# Minibinder design against a thioesterase domain-containing protein

The binder covered the exposed edge of a β-sheet and a neighbouring helical patch on its target, a thioesterase domain-containing protein. All structures and binding outcomes here came from computational prediction, and none was measured.

Target sequence: MRLHVPTPLRWSDLDAYGHVNNARMLSLLEEARIQAFWVNEDGTAEHAVGASTAVLDATPGSATITLIARQEVEYLAPIPYQRLPLDIELWIGHMGGASLDVCYEVHSPAGVEPRTLYTRAVTTIVLVDASTERPRRMTDAEREAWEPYLGEPIEFRRR

Starting binder, 87 residues: MRRYRAYIEEDDRVLAEAEFDADTKHAVFINRSPFGYGEDLLLLLDEIQNNEGDELVFDERELLEFYRNGRLEDFERNVRAVAKRIA

Predicted structure:
Amino acid sequence: MRLHVPTPLRWSDLDAYGHVNNARMLSLLEEARIQAFWVNEDGTAEHAVGASTAVLDATPGSATITLIARQEVEYLAPIPYQRLPLDIELWIGHMGGASLDVCYEVHSPAGVEPRTLYTRAVTTIVLVDASTERPRRMTDAEREAWEPYLGEPIEFRRR
Amino acid sequence: MRRYRAYIEEDDRVLAEAEFDADTKHAVFINRSPFGYGEDLLLLLDEIQNNEGDELVFDERELLEFYRNGRLEDFERNVRAVAKRIA
Repeated sequence: MRLHVPTPLRWSDLDAYGHVNNARMLSLLEEARIQAFWVNEDGTAEHAVGASTAVLDATPGSATITLIARQEVEYLAPIPYQRLPLDIELWIGHMGGASLDVCYEVHSPAGVEPRTLYTRAVTTIVLVDASTERPRRMTDAEREAWEPYLGEPIEFRRR
Repeated sequence: MRRYRAYIEEDDRVLAEAEFDADTKHAVFINRSPFGYGEDLLLLLDEIQNNEGDELVFDERELLEFYRNGRLEDFERNVRAVAKRIA
């Protein structure tokens, strides 16, 4: 199953030609995964797109740190400014003991034709115990929350 | 072929690196530190693509000027960044 995270663009995301800057794309992907996997600042997930998947806590003093170990991105088409939010699809391509591969497909807004695929990406996240500073295993609750969203890994084009 | 590499190092240890293929628009980022360097590496990759030479090297002071916001201010050690064309 895939999560659909509507992700609005801001003027600060754009280059001088009105297209999303490649560096800003990483920030948009981060925002999408935060909405999918992190609870709100008040500890609730009621407004989260992925209320069943939002089980990570990013509040100050949290017992878990998340590290981005690796990212792989294909910028398939330039993303023009548009008022409607991008439709960012997220799923999990692989779930390890202490890590997960978050897969993304960045699409034109829901309901807009033609449907365009702008970007494909994978982010490898490692869960780290804040007190030991070492990788920690996923909890049973985290695995149960994320397992329904396991899917095929992205195969990037090779040169 | 237009391929580029950027990396950030401290005392000759690579903290984070990226490669970008400008023809296929494919990028890979690898991070070996507790800090995220993804946007920094992309900025460096963009800079080397616009450079007439094959390599750019930035020391700590040059990095602070380059980013203007001092994202690398937390490094109190010999940190530098390199961007280069590799194909």

In the starting model, the binder's third strand ran along the target strand from Ala69 to Tyr75, held by backbone hydrogen bonds. The binder's first helix faced target Asn22, Ala23, Leu26 and Ser27. Each variant introduced mutations into the best binder so far, called the reference, beginning with the starting design.

Variant 1. For binding to the target, Phe20 to Trp, His26 to Tyr and Glu39 to Gly were together predicted to be very harmful. The complex could not be modelled with confidence. In the reference, binder Phe20 lay against target Tyr75, His26 hydrogen-bonded to target Glu72 and touched Glu74 and Phe156, and Glu39 met target Ala23 and Ser27. Glycine could not keep the side-chain bond to Ser27, and tyrosine may have been too long to replace histidine, but the effects were not separated.

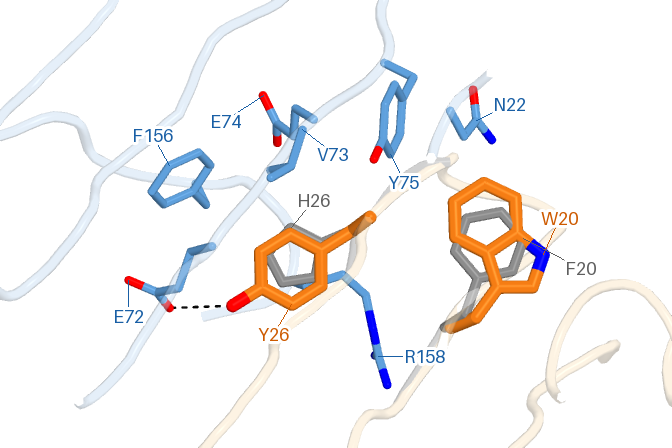
Binder His26 to Tyr and Phe20 to Trp with target Glu72, Glu74, Tyr75 and Phe156, showing old side chains in gray, new ones in orange and target residues in blue. Each close-up shows one of several predicted models, with close polar atoms joined by dashes; the text follows the consensus of the predictions, so the two can differ.

Variant 2. Swapped into the reference, Lys25 to Leu, Ala27 to Met and Asn31 to Ile severely impaired predicted binding, leaving no reliable placement for the binder. The original residues paired through their backbones with target Tyr75, Val73 and Ala69, respectively. Binder Asn31 also hydrogen-bonded to the backbone of target Ile68, which an isoleucine side chain cannot do. That loss or crowding by methionine may have disturbed the pairing.

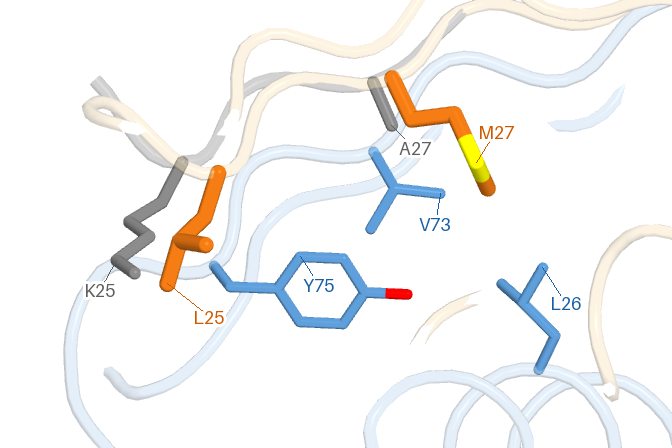
Binder Lys25 to Leu and Ala27 to Met with target Leu26, Val73 and Tyr75.

Variant 3. With Ala27 to Arg and Leu42 to Met, the binder was expected to hold the target far more loosely, and its position became uncertain. Binder Ala27 had paired with target Val73, while Leu42, on the first helix, had rested against target Asn22, Ala23 and Leu26. Methionine is a conservative replacement for leucine, so a long, charged arginine within the strand pairing was the likelier problem.

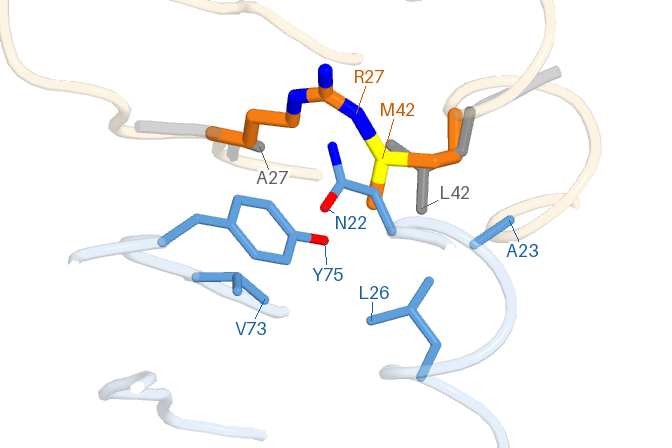
Binder Leu42 to Met and Ala27 to Arg with target Asn22, Ala23, Leu26, Val73 and Tyr75.

Variant 4. Taken as a pair, Asp23 to Trp and Thr24 to Glu appeared to strongly disfavor binding in the prediction, which gave no dependable complex. Neither binder residue had steadily touched the target, so contacts did not explain the result. Aspartate and threonine often stabilize turns, and replacing them may have reshaped the loop leading into the third strand.

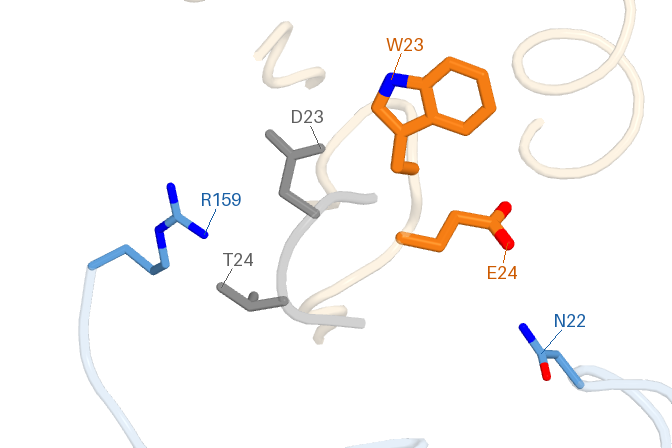
Binder Thr24 to Glu and Asp23 to Trp, laid onto the reference pose, with target Asn22 and Arg159.

Variant 5. With the reference as the baseline, Ile30 to Ala and Asn31 to Glu sharply lowered predicted affinity. No trustworthy pose emerged. Binder Ile30 had only grazed target Ala69 and Arg70, but its branched side chain suited a strand. Glutamate lacks the amide donor of Asn31, so, as in variant 2, the bond to the target's Ile68 backbone may have been lost.

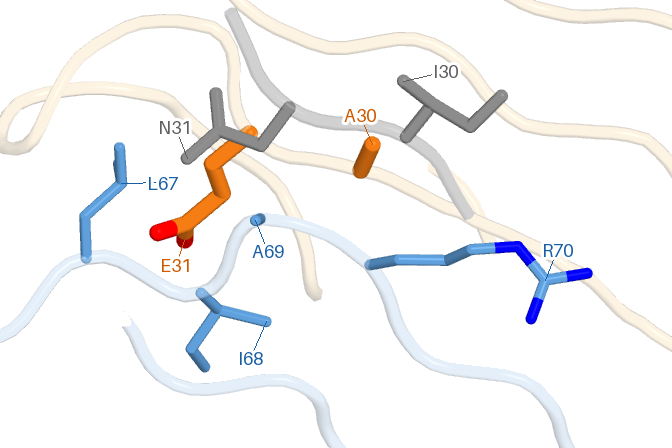
Binder Asn31 to Glu and Ile30 to Ala with target Leu67, Ile68, Ala69 and Arg70.

Variant 6. For modelled binding, Ala27 to Leu and Ile30 to Met were harmful. Binder Leu27 kept the backbone bond to target Val73 and added side-chain contact with Val73 and Tyr75, while Met30 settled against target Arg70. However, binder His26 lost touch with target Phe156. The extra bulk may have shifted the strand enough to outweigh the new contacts.

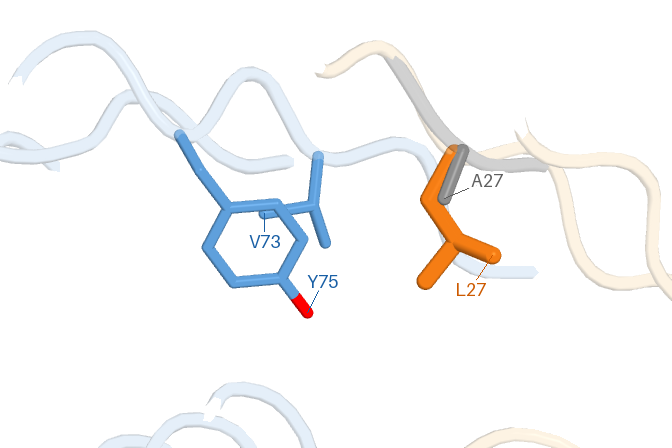
Binder Ala27 to Leu with target Val73 and Tyr75.

Variant 7. Introduced into the reference, Phe20 to Ile and Glu39 to Met greatly impaired computed binding, and the binder could not be placed reliably. Isoleucine removed the binder's aromatic ring beside target Tyr75. Methionine might still have covered target Ala23, but was a poor substitute for glutamate as a hydrogen-bond partner of Ser27. Either loss could have mattered.

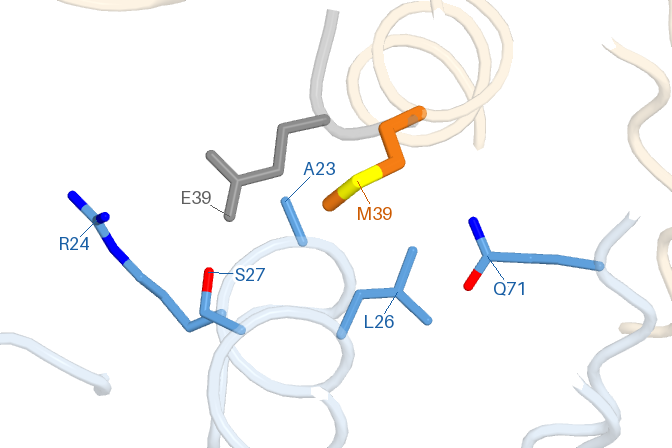
Binder Glu39 to Met with target Ala23, Arg24, Leu26 and Ser27.

Variant 8. Once Ala27 to Gly and Glu39 to Gly were in place, the binder was predicted to bind much more loosely, with no well-defined complex. Glycine tends to destabilize both strands and helices. Here it may have loosened the strand opposite target Val73 while removing the helix's side-chain contacts with target Ala23 and Ser27.

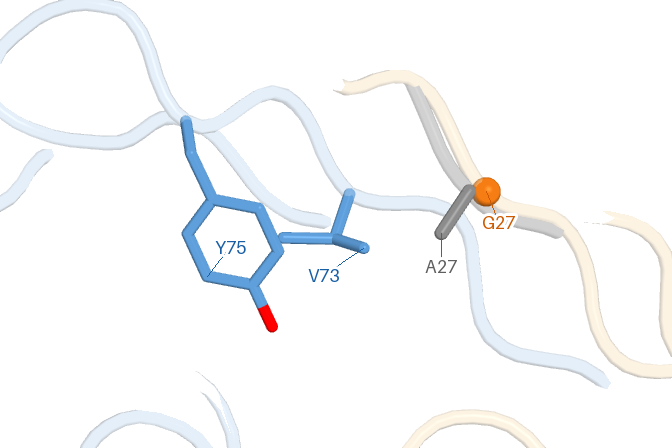
Binder Ala27 to Gly with target Val73 and Tyr75.

Variant 9. Taken together, Gly36 to Asp and Leu43 to Gln appeared to favor binding in the model. Binder Gly36, in a loop, had made no steady target contact, whereas aspartate reached target Ile68. Binder residue 43 had no lasting contact before or after. The added contact may have helped, as might a more polar helix surface. Both mutations were carried into the new reference.

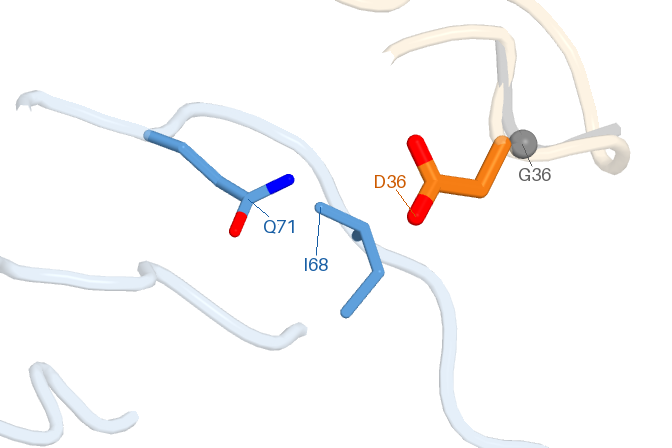
Binder Gly36 to Asp with target Ile68 and Gln71.

Variant 10. Against the new reference, Phe29 to Trp and Glu39 to His lowered predicted affinity considerably. Binder Phe29 had lain against target Leu26 and Gln71. Tryptophan kept the backbone bond and contact with Gln71 but left Leu26 for Ile68 and Arg70. Binder His39 still touched target Ala23 without bonding to Ser27, and binder Ile30 lost contact with Arg70. The larger ring may have fitted poorly, compounding the lost hydrogen bond.

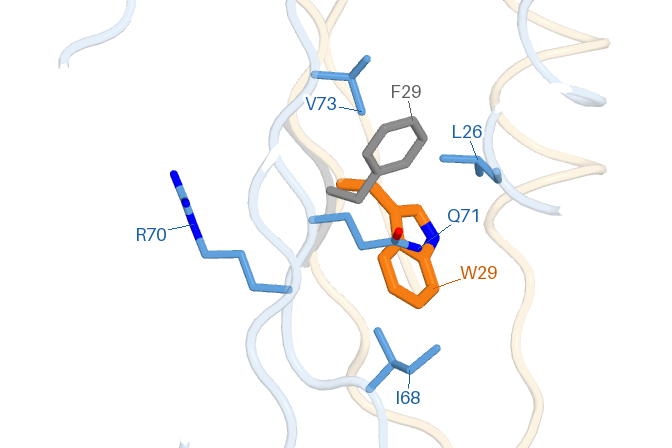
Binder Phe29 to Trp with target Leu26, Ile68, Arg70 and Gln71.

Variant 11. For binding to the target, Lys25 to Gln and Phe29 to Glu were predicted to be beneficial. Binder Gln25 kept lysine's backbone bond and contact with target Tyr75. Binder Glu29 gave up the ring's packing against target Leu26 and Gln71, but retained the backbone pairing and gained a hydrogen bond to Gln71. The site therefore seemed to accept a polar partner, although either mutation could have supplied the gain. This variant became the reference.

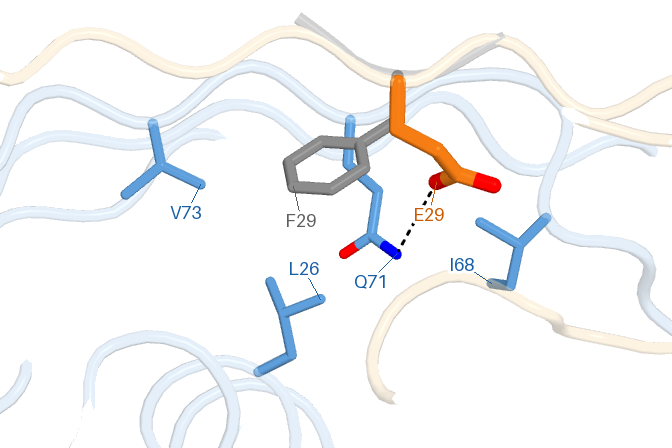
Binder Phe29 to Glu with target Leu26, Ile68, Gln71 and Val73.

Variant 12. Swapped into this reference, Asp36 to Tyr and Glu39 to Ile severely impaired modelled binding. Neither new residue held a steady target contact. Binder Asp36 had touched target Ile68, though close to the like charge of target Glu30. Binder Glu39 had contacted target Ala23, bonded to Ser27 and, in this reference, formed a salt bridge with Arg24. Any relief of repulsion was apparently outweighed by these losses.

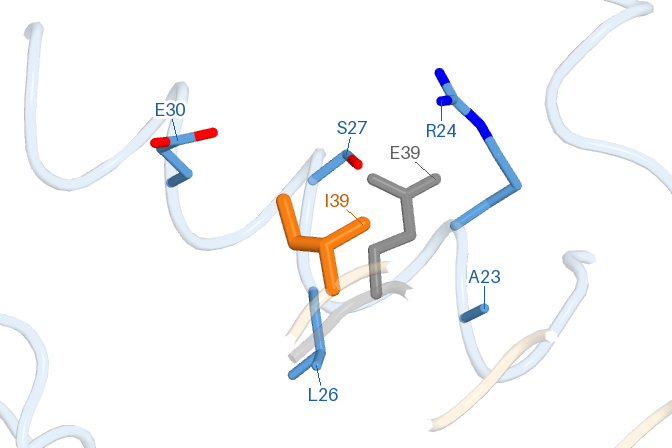
Binder Glu39 to Ile with target Ala23, Arg24, Ser27 and Glu30.

Variant 13. With Glu29 to Arg and Asp36 to Tyr, the binder was expected to bind far more weakly. Binder Arg29 preserved the hydrogen bonds to target Gln71 and also leaned against it, but Tyr36 again missed target Ile68. Binder Ile30 lost target Arg70, and Glu39 lost target Ala23. These wider losses suggested a shifted interface, which could not be assigned to either mutation.

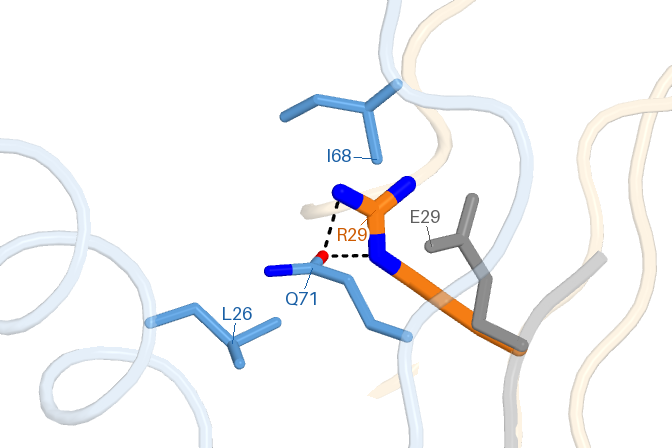
Binder Glu29 to Arg with target Leu26, Ile68 and Gln71.

Variant 14. As a group, Pro34 to Arg, Gly38 to Ser and Asp46 to Gln appeared to disfavor binding in the prediction. Binder residue 34 went from brushing target Leu67 to forming a salt bridge with target Glu133, while residue 46 remained in only faint contact around target Asn21. Binder Gly38 had skimmed target Leu26 and Gln71. Serine there hydrogen-bonded to Gln71, and binder Glu29 lost its own side-chain bond to that residue, suggesting competition for the same partner.

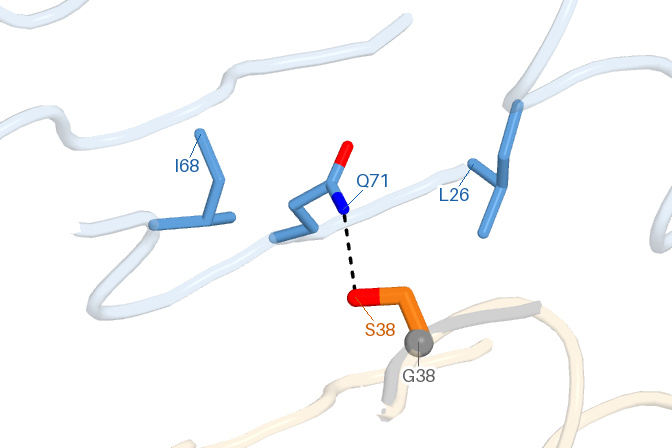
Binder Gly38 to Ser with target Leu26, Ile68 and Gln71.

Variant 15. With the reference as the baseline, Glu29 to Phe, Pro34 to Arg and Leu42 to Met raised predicted affinity. The restored binder Phe29 traded the side-chain bond to target Gln71 for packing against Leu26 and Gln71. Binder Arg34 this time lay along target Ile65 and Leu67, which proline had hardly reached. Binder Met42 touched target Asn22, Ala23 and Tyr75, where leucine had met Ala23 and Leu26. Broader nonpolar coverage was a plausible cause, and all three mutations entered the reference. The tolerance of Met42 also pointed toward Arg27 as the difficulty in variant 3.

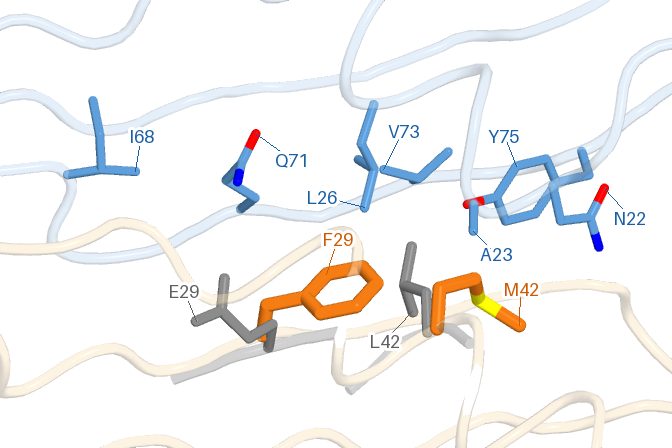
Binder Glu29 to Phe and Leu42 to Met with target Asn22, Ala23, Leu26, Gln71 and Tyr75.

Variant 16. For computed binding, Ile30 to Glu and Asn31 to Leu were very harmful, and no credible pose remained. Binder Ile30 had rested against target Arg70, and a possible charge pair with glutamate did not rescue the variant. Leucine could not reproduce the side-chain bond from binder Asn31 to the target's Ile68 backbone, echoing variants 2 and 5.

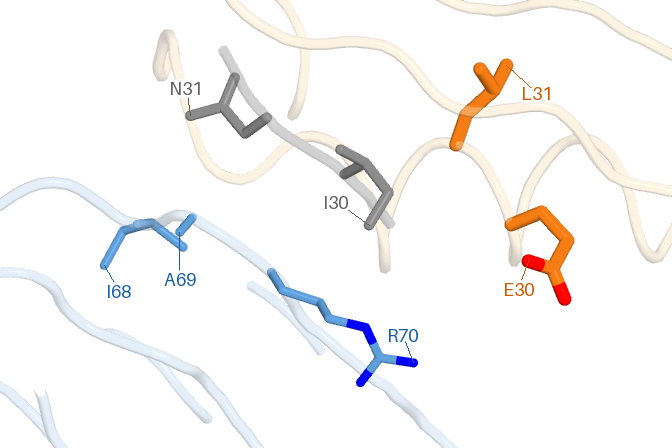
Binder Asn31 to Leu and Ile30 to Glu, laid onto the reference pose, with target Ile68, Ala69 and Arg70.

Variant 17. Introduced into the reference, Phe20 to Trp and Asp46 to Gln left predicted binding essentially unaltered. Binder Trp20 met target Tyr75 as phenylalanine had, and Gln46 turned a marginal contact with target Asn21 into a hydrogen bond. Binder Met42 lost its contact with Tyr75, so the changes may have cancelled, and neither was kept. The tolerance of Trp20 suggested that the trouble in variant 1 lay at binder position 26 or 39.

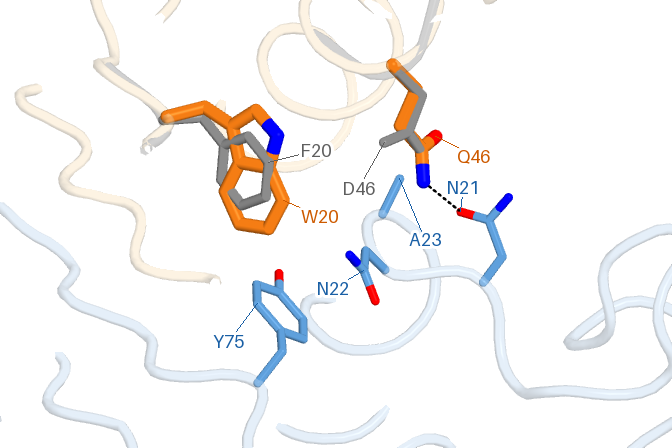
Binder Asp46 to Gln and Phe20 to Trp with target Asn21, Asn22, Ala23 and Tyr75.

Variant 15 was the best design overall, with a confidently modelled interface and far better predicted binding than the start. It carried Lys25 to Gln, Pro34 to Arg, Gly36 to Asp, Leu42 to Met and Leu43 to Gln.

Final binder: MRRYRAYIEEDDRVLAEAEFDADTQHAVFINRSRFDYGEDLMQLLDEIQNNEGDELVFDERELLEFYRNGRLEDFERNVRAVAKRIA

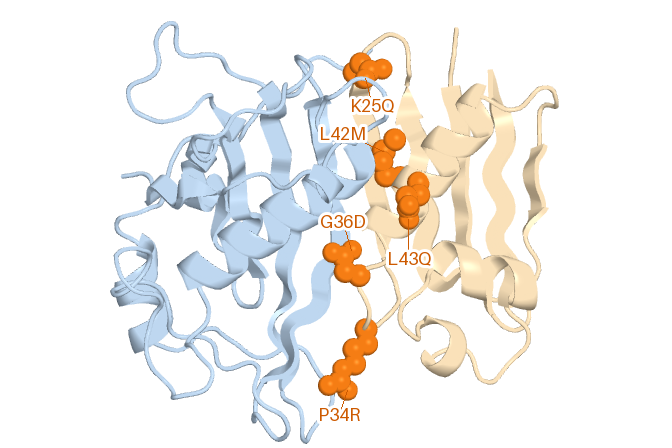
The final complex, with the target in pale blue, the binder in pale orange and side chains that differ from the start as orange spheres.

The predictions favored a binder strand paired through positions 25, 27, 29 and 31 with target Tyr75, Val73, Gln71 and Ala69. Along it, they favored glutamine or lysine at 25, histidine at 26 for target Glu72, a small alanine at 27, isoleucine at 30 against target Arg70, and asparagine at 31 for the target's Ile68 backbone. Position 29 accepted phenylalanine or glutamate. Around the strand, the preferred binder had an aromatic residue at 20 and methionine at 42 beside target Tyr75, arginine at 34 along target Ile65 and Leu67, aspartate at 36 against target Ile68, and glutamate at 39 for target Arg24 and Ser27.

The predictions argued against replacing binder Ala27, Asn31 or Glu39, altering the loop at 23 and 24, or introducing tryptophan or arginine at 29, tyrosine at 36 or serine at 38. Because mutations always came in groups, these preferences remained inferences, best supported at positions 27, 31 and 39, where varied replacements consistently accompanied weaker predicted binding.